# Nanobody substitutions against a BrnT family toxin

The target is a bacterial BrnT family toxin.

Target sequence: MLSFAWDDRKAAANLAKHGVGFTEATEAFHDPYGVELIDDRFDYGEDRFIIIAMARNRCLTVAYAESNDAVRLISARPSTRTEQDAYFKAQG

Starting nanobody, numbered sequentially along the chain: QVQLQESGGGLVQAGGSLRLSCAASGGTDSIRVMGWFRQAPGKEREFVAASLRVDGYTYYADSVRGRFTISRDNAKNTVYLEMNSLKPEDTAVYYCAAKERWVENWGRPGSYDFWGQGTQVTVSS

A model of the two together, with the target as the first chain:
Amino acid sequence: MLSFAWDDRKAAANLAKHGVGFTEATEAFHDPYGVELIDDRFDYGEDRFIIIAMARNRCLTVAYAESNDAVRLISARPSTRTEQDAYFKAQG
Amino acid sequence: QVQLQESGGGLVQAGGSLRLSCAASGGTDSIRVMGWFRQAPGKEREFVAASLRVDGYTYYADSVRGRFTISRDNAKNTVYLEMNSLKPEDTAVYYCAAKERWVENWGRPGSYDFWGQGTQVTVSS
């Protein structure tokens, strides 16, 4: 089974920097209408992605990497206004 | 490559129950979401339920929440839809669908990469 994973020190740093915990960030994946972007600007040595989706009552932008065994959270933050607009525009 | 086969449809009286199965084969390690959709005559295909691989999260359309349950047997690469308290308006062809990536939203049929042929469910009044 594929599961979420992250480094606890990076999660704490992300919470301090962005006000978003990685447990909350996993809820972005539960939005049936999330918008996903593939980040292929570099060869990261892994597949990397960005999802813009609702988690609880706010729109989050979550960066993650994926392997056969895990979805590894890299960063999570409140979406910018431009990202929010893209999310809601994709709904129509 | 990925192939989906539904089974378990049939005729049932209102208030009854059915269990649909969807067996997946052929490169299933890449599948990230499995879902059920349905299409009644003269209507568009609509979302019923989905199961996410990443944490087993399940999601249901409002019209079936509390009556239908999606579940998964990882050993058999099979997903199920247990349908209880069936109503005549549940009559439809039910489709299993699979999605390899999160690229498009999983609440919409257009985002799914693979589809079964469908199984008829008929609920008599």

Every structure and every effect on binding described here comes from a computer model's assessment of the interface, not from measurement.

## Contacts in CDR2 and CDR3

What happens when the starting binder receives L52F in CDR2 and W106T in CDR3?

Result: a large predicted loss. Binder L52 originally rests against target H30, while W106 lies across target H30, D31 and P32 and hydrogen-bonds to the nearby backbone. Threonine probably cannot cover that surface, but the variant has no reliable pose, and either substitution could be responsible.

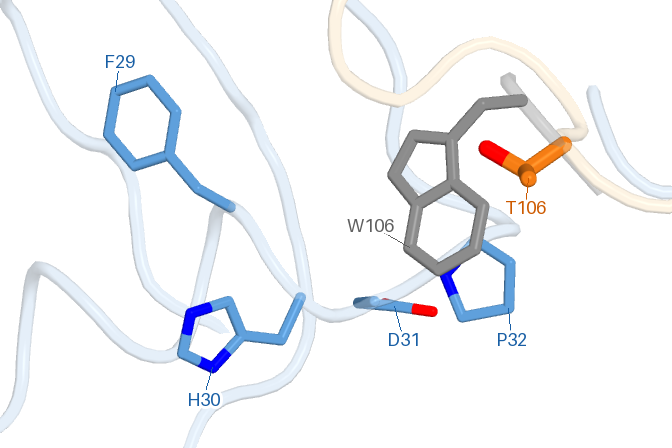
W106T beside target F29, H30, D31 and P32, with the old side chain gray, the new one orange and target residues blue. Only one of the repeated predictions is pictured each time, with dashes for its possible hydrogen bonds; only those that persist from model to model count as bonds in the text.

How does R101T, in CDR3, fare on its own?

Result: predicted binding falls sharply. The arginine lies against target F49, and with threonine the model cannot place the binder confidently. A short, branched side chain may lack the reach to meet that ring.

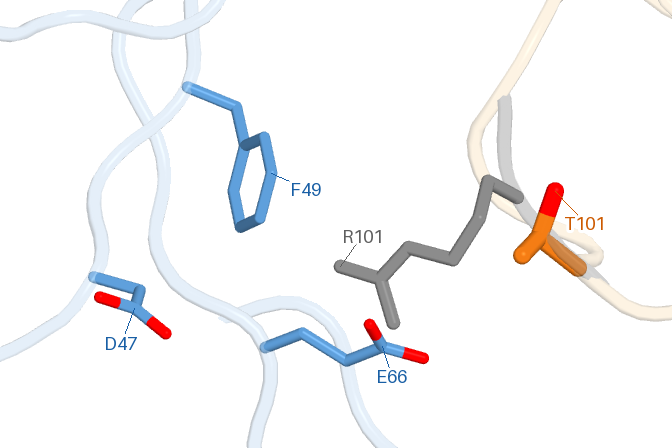
R101T with target D47, F49 and E66.

What about D55K in CDR2 together with R108M in CDR3?

Result: another large predicted loss, with no dependable pose. Binder D55 touches target F4 and hydrogen-bonds to H30; binder R108 lies on target Y33 and bonds to the backbone of Q91. Lysine reverses a charge and methionine lacks arginine's hydrogen-bond donors, so both polar links are plausibly at risk.

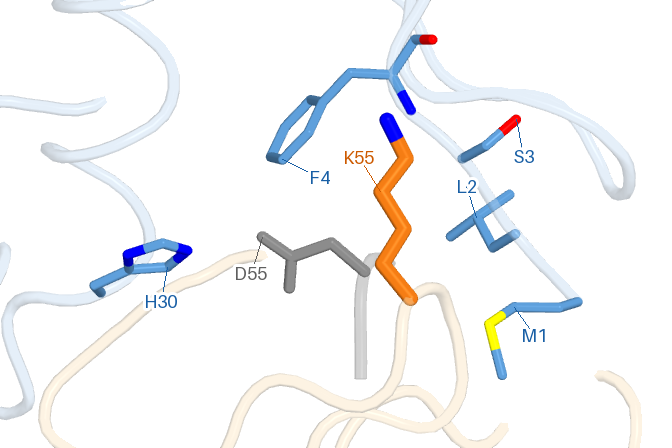
D55K overlaid on the earlier pose, near target M1, L2, S3, F4 and H30.

Can CDR2 take a different ring, as in Y57H?

Result: the predicted loss is large. The tyrosine packs against target H30, and histidine yields no settled complex. Its smaller, more polar ring may be a poorer partner there.

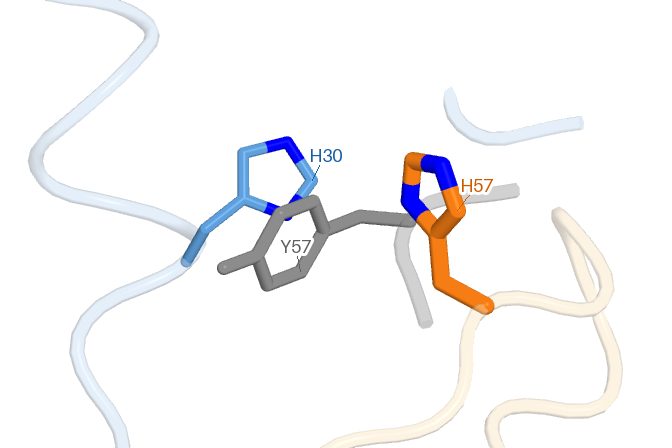
Y57H next to target H30.

What does L52N do when combined with W106I?

Result: the model predicts a steep loss and leaves the placement uncertain. Asparagine puts a polar group where leucine met target H30, and isoleucine removes the broad indole spanning target H30 to P32. Their effects cannot be separated.

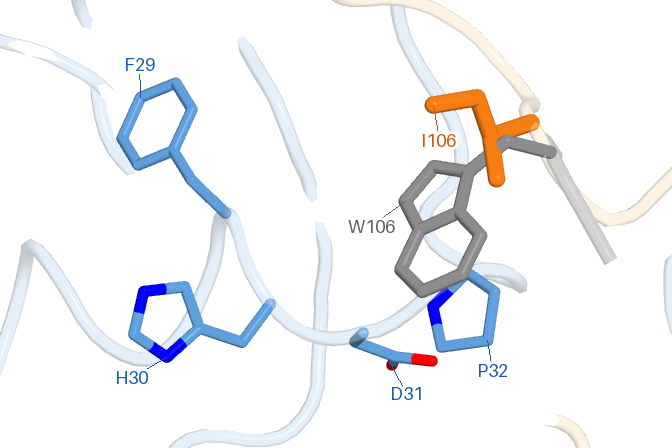
W106I with target F29, H30, D31 and P32.

And Y59R in CDR2 with V103T in CDR3?

Result: this pair also brings a large predicted loss, without a reliable pose. Binder Y59 covers target P32, the kind of contact aromatic rings often make with proline. V103 bonds to target E36 through its backbone, which threonine could in principle still do, but neither substitution is isolated.

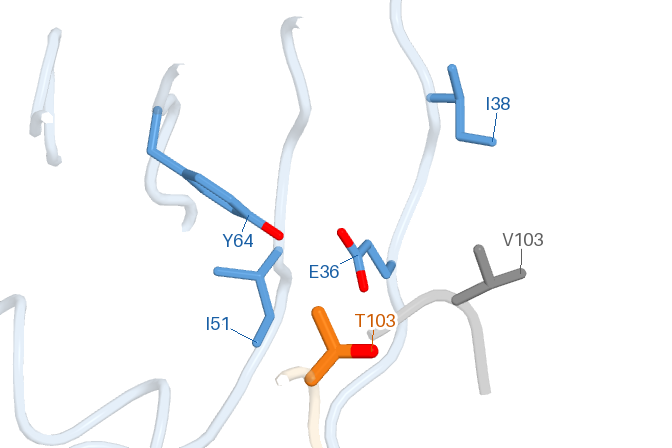
V103T overlaid on the earlier pose, near target E36, I38, I51 and Y64.

## CDR2 and its surroundings

What if the binder gives up just one hydroxyl, through Y59F?

Result: a large predicted loss, and the pose becomes uncertain. Phenylalanine retains the ring that meets target P32, and the tyrosine has no evident hydrogen bond to the target. The contacts do not explain this outcome.

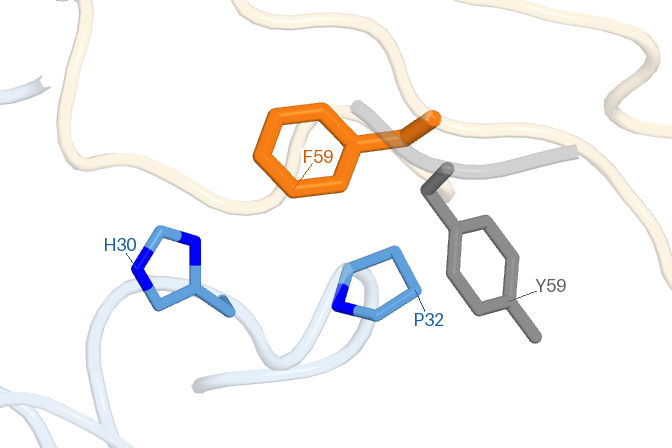
Y59F beside target H30 and P32.

How does CDR2 respond to G56Y?

Result: predicted binding drops heavily. The glycine makes no consistent target contact, yet with tyrosine no convincing complex forms. Glycine permits backbone angles that other residues resist, so it may shape the loop between binder D55 and Y57.

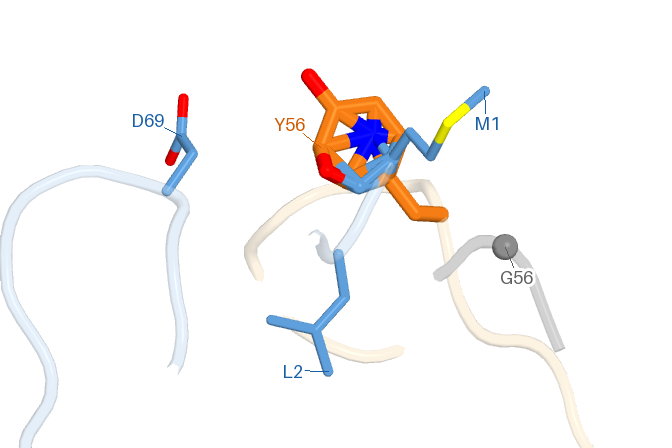
G56Y with target M1, L2 and D69.

What comes of a flexible side chain in Y57M?

Result: a large loss is predicted. Methionine is hydrophobic but offers target H30 no flat face, and no reliable pose emerges. Together with the histidine variant, this suggests that tyrosine's size and shape matter.

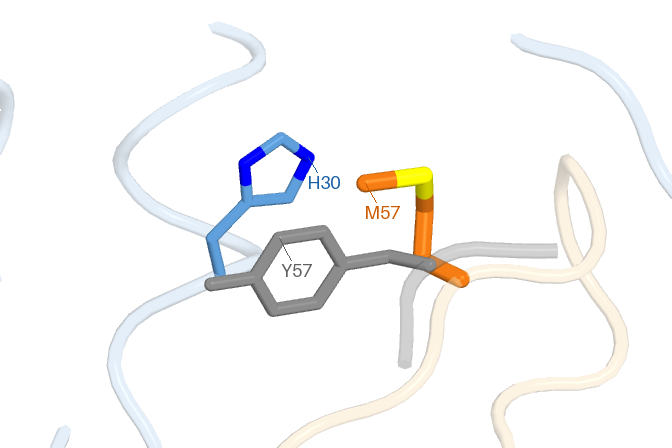
Y57M next to target H30.

Where does L52I with R101G leave the binder?

Result: at a large predicted loss, with its position unresolved. Isoleucine moves the branch point of the side chain touching target H30, and glycine removes the one touching F49. The latter fits the effect of shortening R101 earlier, though L52I may contribute.

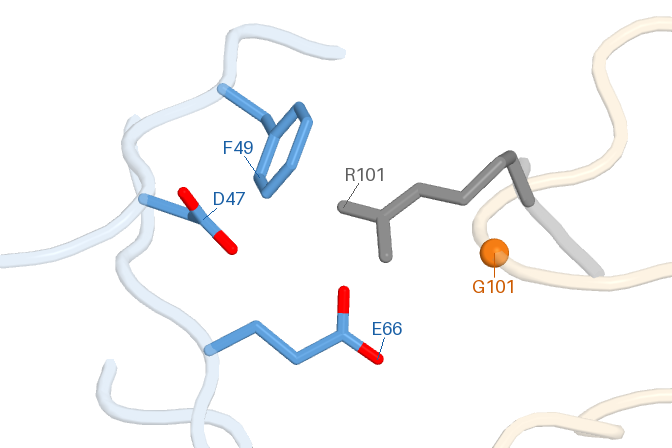
R101G overlaid on the earlier pose, near target D47, F49 and E66.

What if both CDR2 tyrosines change, through Y57W and Y59L?

Result: the predicted loss is again large. The ring facing target H30 grows, while the ring over target P32 disappears. With no trustworthy pose, either change in shape could be the cause.

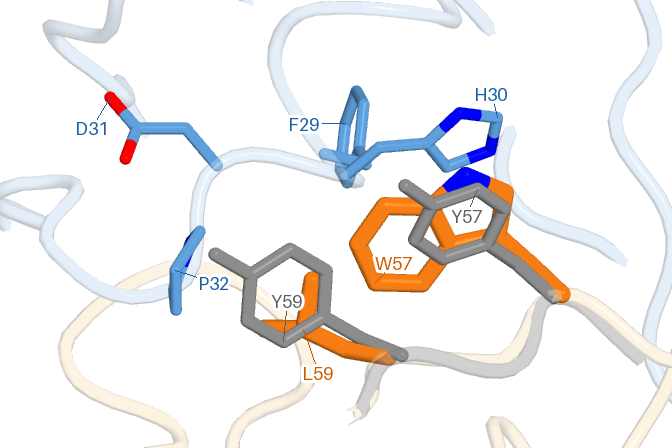
Y57W and Y59L overlaid on the earlier pose, near target F29, H30, D31 and P32.

How does a small, charged residue fare in G56D?

Result: a large predicted loss, with no settled placement. There is no steady contact to lose here. Since aspartate and tyrosine fare alike despite their different chemistry, a need for glycine itself is the simpler inference.

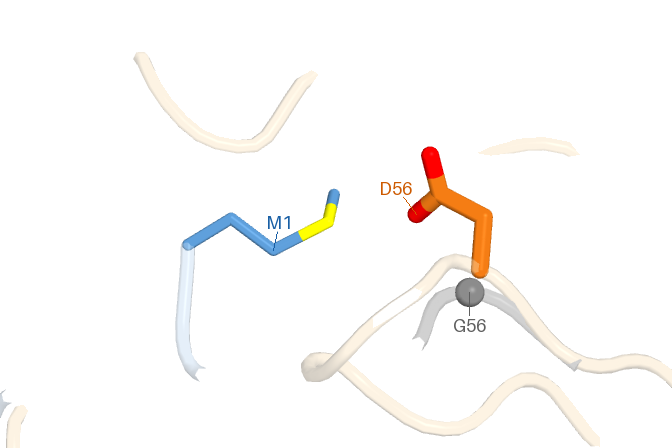
G56D overlaid on the earlier pose, near target M1.

## The CDR3 loop

What happens when V103G removes a side chain from CDR3?

Result: a clear predicted gain, and this variant is carried forward as the best design so far. Valine's backbone bond to target E36 gives way to a glycine that only grazes target P32, G34 and E36.

The new contacts are elsewhere. Binder W102 hydrogen-bonds to target E66, binder E104 pairs backbones with target G34, and binder L52 reaches target F29. Meanwhile, binder W106 loses its packing on target D31 and its bonds to the F29 and D31 backbone. Glycine probably lets the loop settle differently, to the net benefit of its neighbours.

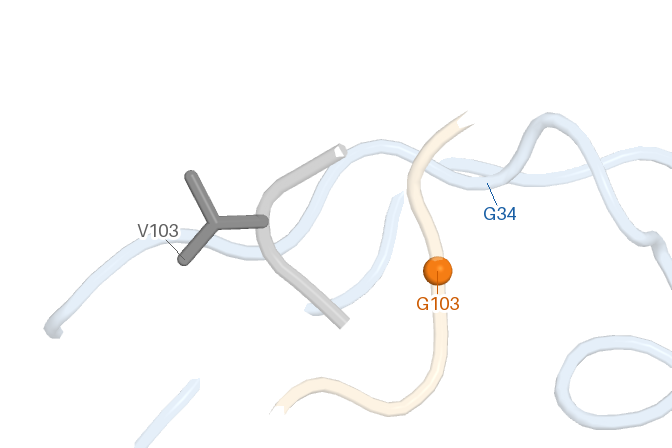
V103G near target G34, with the old binder overlaid on the new pose.

On this new background, what do R101F and N105I do?

Result: they give a large predicted loss. Binder R101 now lies against target E36; phenylalanine keeps that contact but cannot complement the negative charge. Isoleucine at 105 still touches target Y33 but lacks asparagine's backbone bond to P32. Either difference could matter.

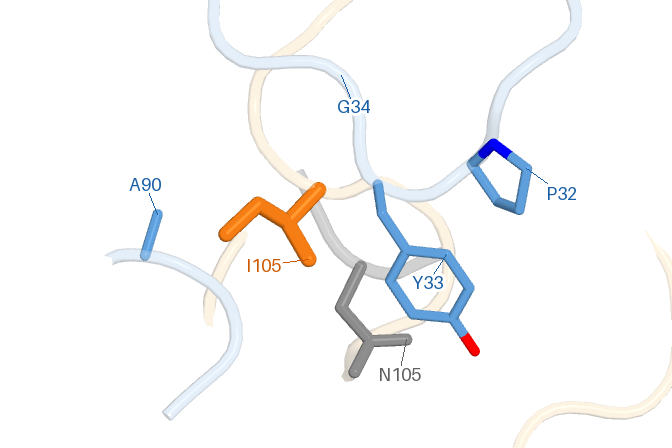
N105I with target P32, Y33, G34 and A90.

How does a smaller aromatic residue perform in W106F?

Result: predicted binding suffers a large loss against the best design so far. Phenylalanine stays on target P32 but loses both the packing on H30 and the backbone bond to P32. Binder L52 also shifts from target F29 to H30. The larger indole seems to hold this region in place, consistent with the threonine and isoleucine variants.

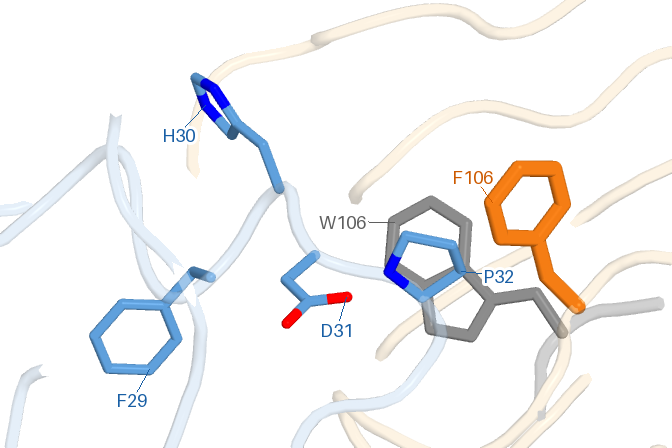
W106F beside target F29, H30, D31 and P32.

## Across both loops

What follows from Y57K combined with G103P?

Result: a large predicted loss and no credible pose. Lysine removes the ring facing target H30, while proline stiffens the loop where glycine brushes target P32, G34 and E36. Both are plausible causes.

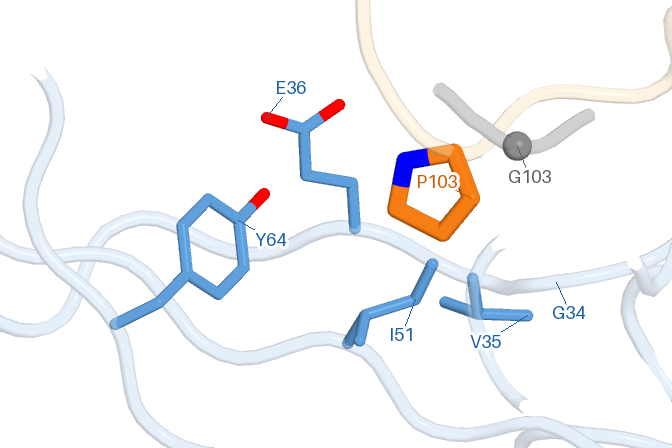
G103P overlaid on the earlier pose, near target G34, V35, E36, I51 and Y64.

What does a larger ring do in Y59W?

Result: predicted binding is essentially unchanged, so tyrosine stays. Tryptophan preserves the packing on target P32, although binder W106 loses contact with H30. Unlike phenylalanine, both tyrosine and tryptophan carry a polar group, which might matter, but Y59F was tried before V103G, so the comparison is imperfect.

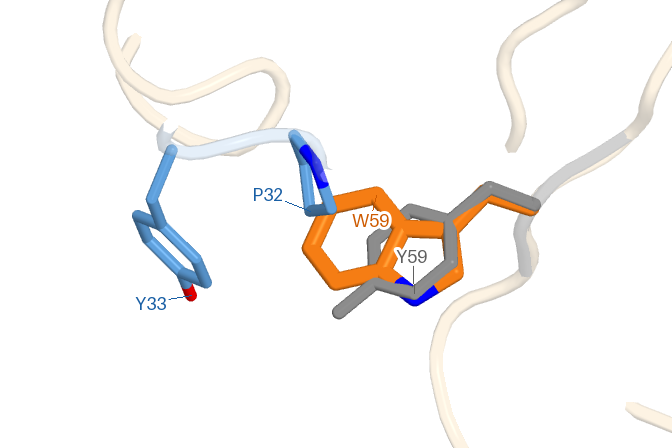
Y59W beside target P32 and Y33.

How do D55N and Y59I fare together?

Result: the prediction is a large loss, with uncertain placement. Asparagine removes the charge from the hydrogen bond to target H30, and isoleucine removes the ring over P32. Neither can be singled out.

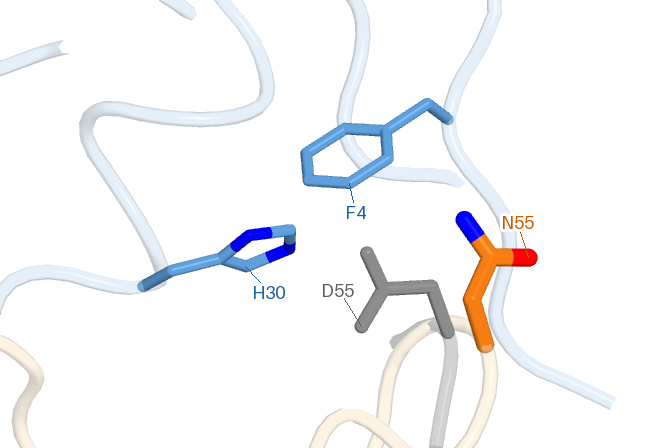
D55N overlaid on the earlier pose, near target F4 and H30.

What happens with W102M and N105G, both in CDR3?

Result: a large predicted gain, and both substitutions are kept. Binder W102 touches target L2, F29, E36, Y64, E66 and V71, with hydrogen bonds to E36 and E66. Methionine retains the packing on F29, E66 and V71 and bonds to E66 through its backbone. At binder 105, glycine exchanges asparagine's Y33 packing and P32 backbone bond for a backbone bond to target G34.

Nearby, binder R32 gains contact with target L2 and the S67 backbone, and binder G103 bonds to target Y64. Binder L52 leaves target F29, and E104 loses its bond to G34. A slimmer, more flexible loop may seat better, but the credit belongs to the pair.

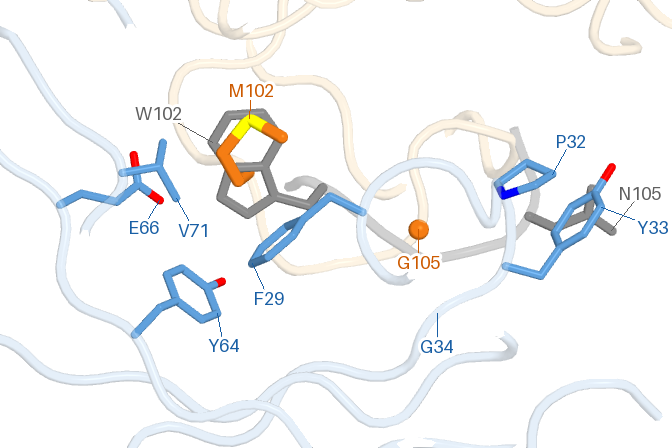
W102M and N105G with target F29, P32, Y33, G34, Y64, E66 and V71.

## What this target wants

The best design overall carries W102M, V103G and N105G, with a confidently modelled interface and a large predicted gain over the start.

Final sequence: QVQLQESGGGLVQAGGSLRLSCAASGGTDSIRVMGWFRQAPGKEREFVAASLRVDGYTYYADSVRGRFTISRDNAKNTVYLEMNSLKPEDTAVYYCAAKERMGEGWGRPGSYDFWGQGTQVTVSS

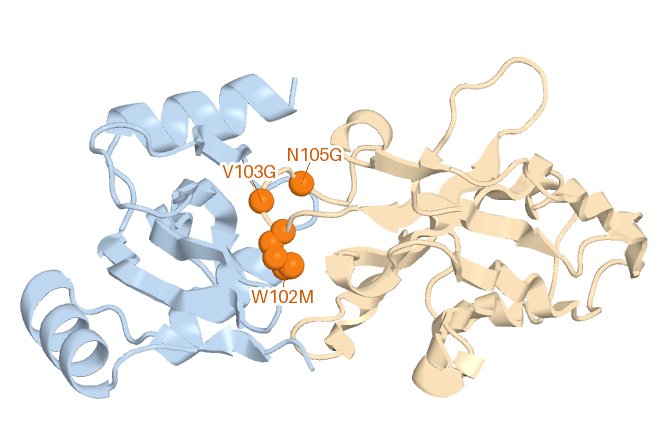
The whole final complex, target pale blue and binder pale orange, with side chains that differ from the start as orange spheres.

The predictions favor broad aromatic side chains over target H30 to P32: binder W106, Y57, and tyrosine or tryptophan at 59. They also favor a compact, flexible CDR3, with glycines at 103 and 105 bonding through their backbones to target Y64 and G34, and M102 against target F29 and V71.

Charged residues frame this surface. Binder R101 forms a salt bridge with target E36 and packs on F49, and binder R32 pairs with target E66. Binder D55 bonds to target H30, and R108 engages target Y33, G34 and Q91. Binder V54 supplies hydrophobic packing on target L2, F4 and V71. Of these positions, only 101 is tested alone, so support for the others is less direct.

The predictions argue against shrinking W106 or R101 and against replacing Y57 or G56. Even Y59F is costly on the starting background, so chemical similarity is a weak guide here.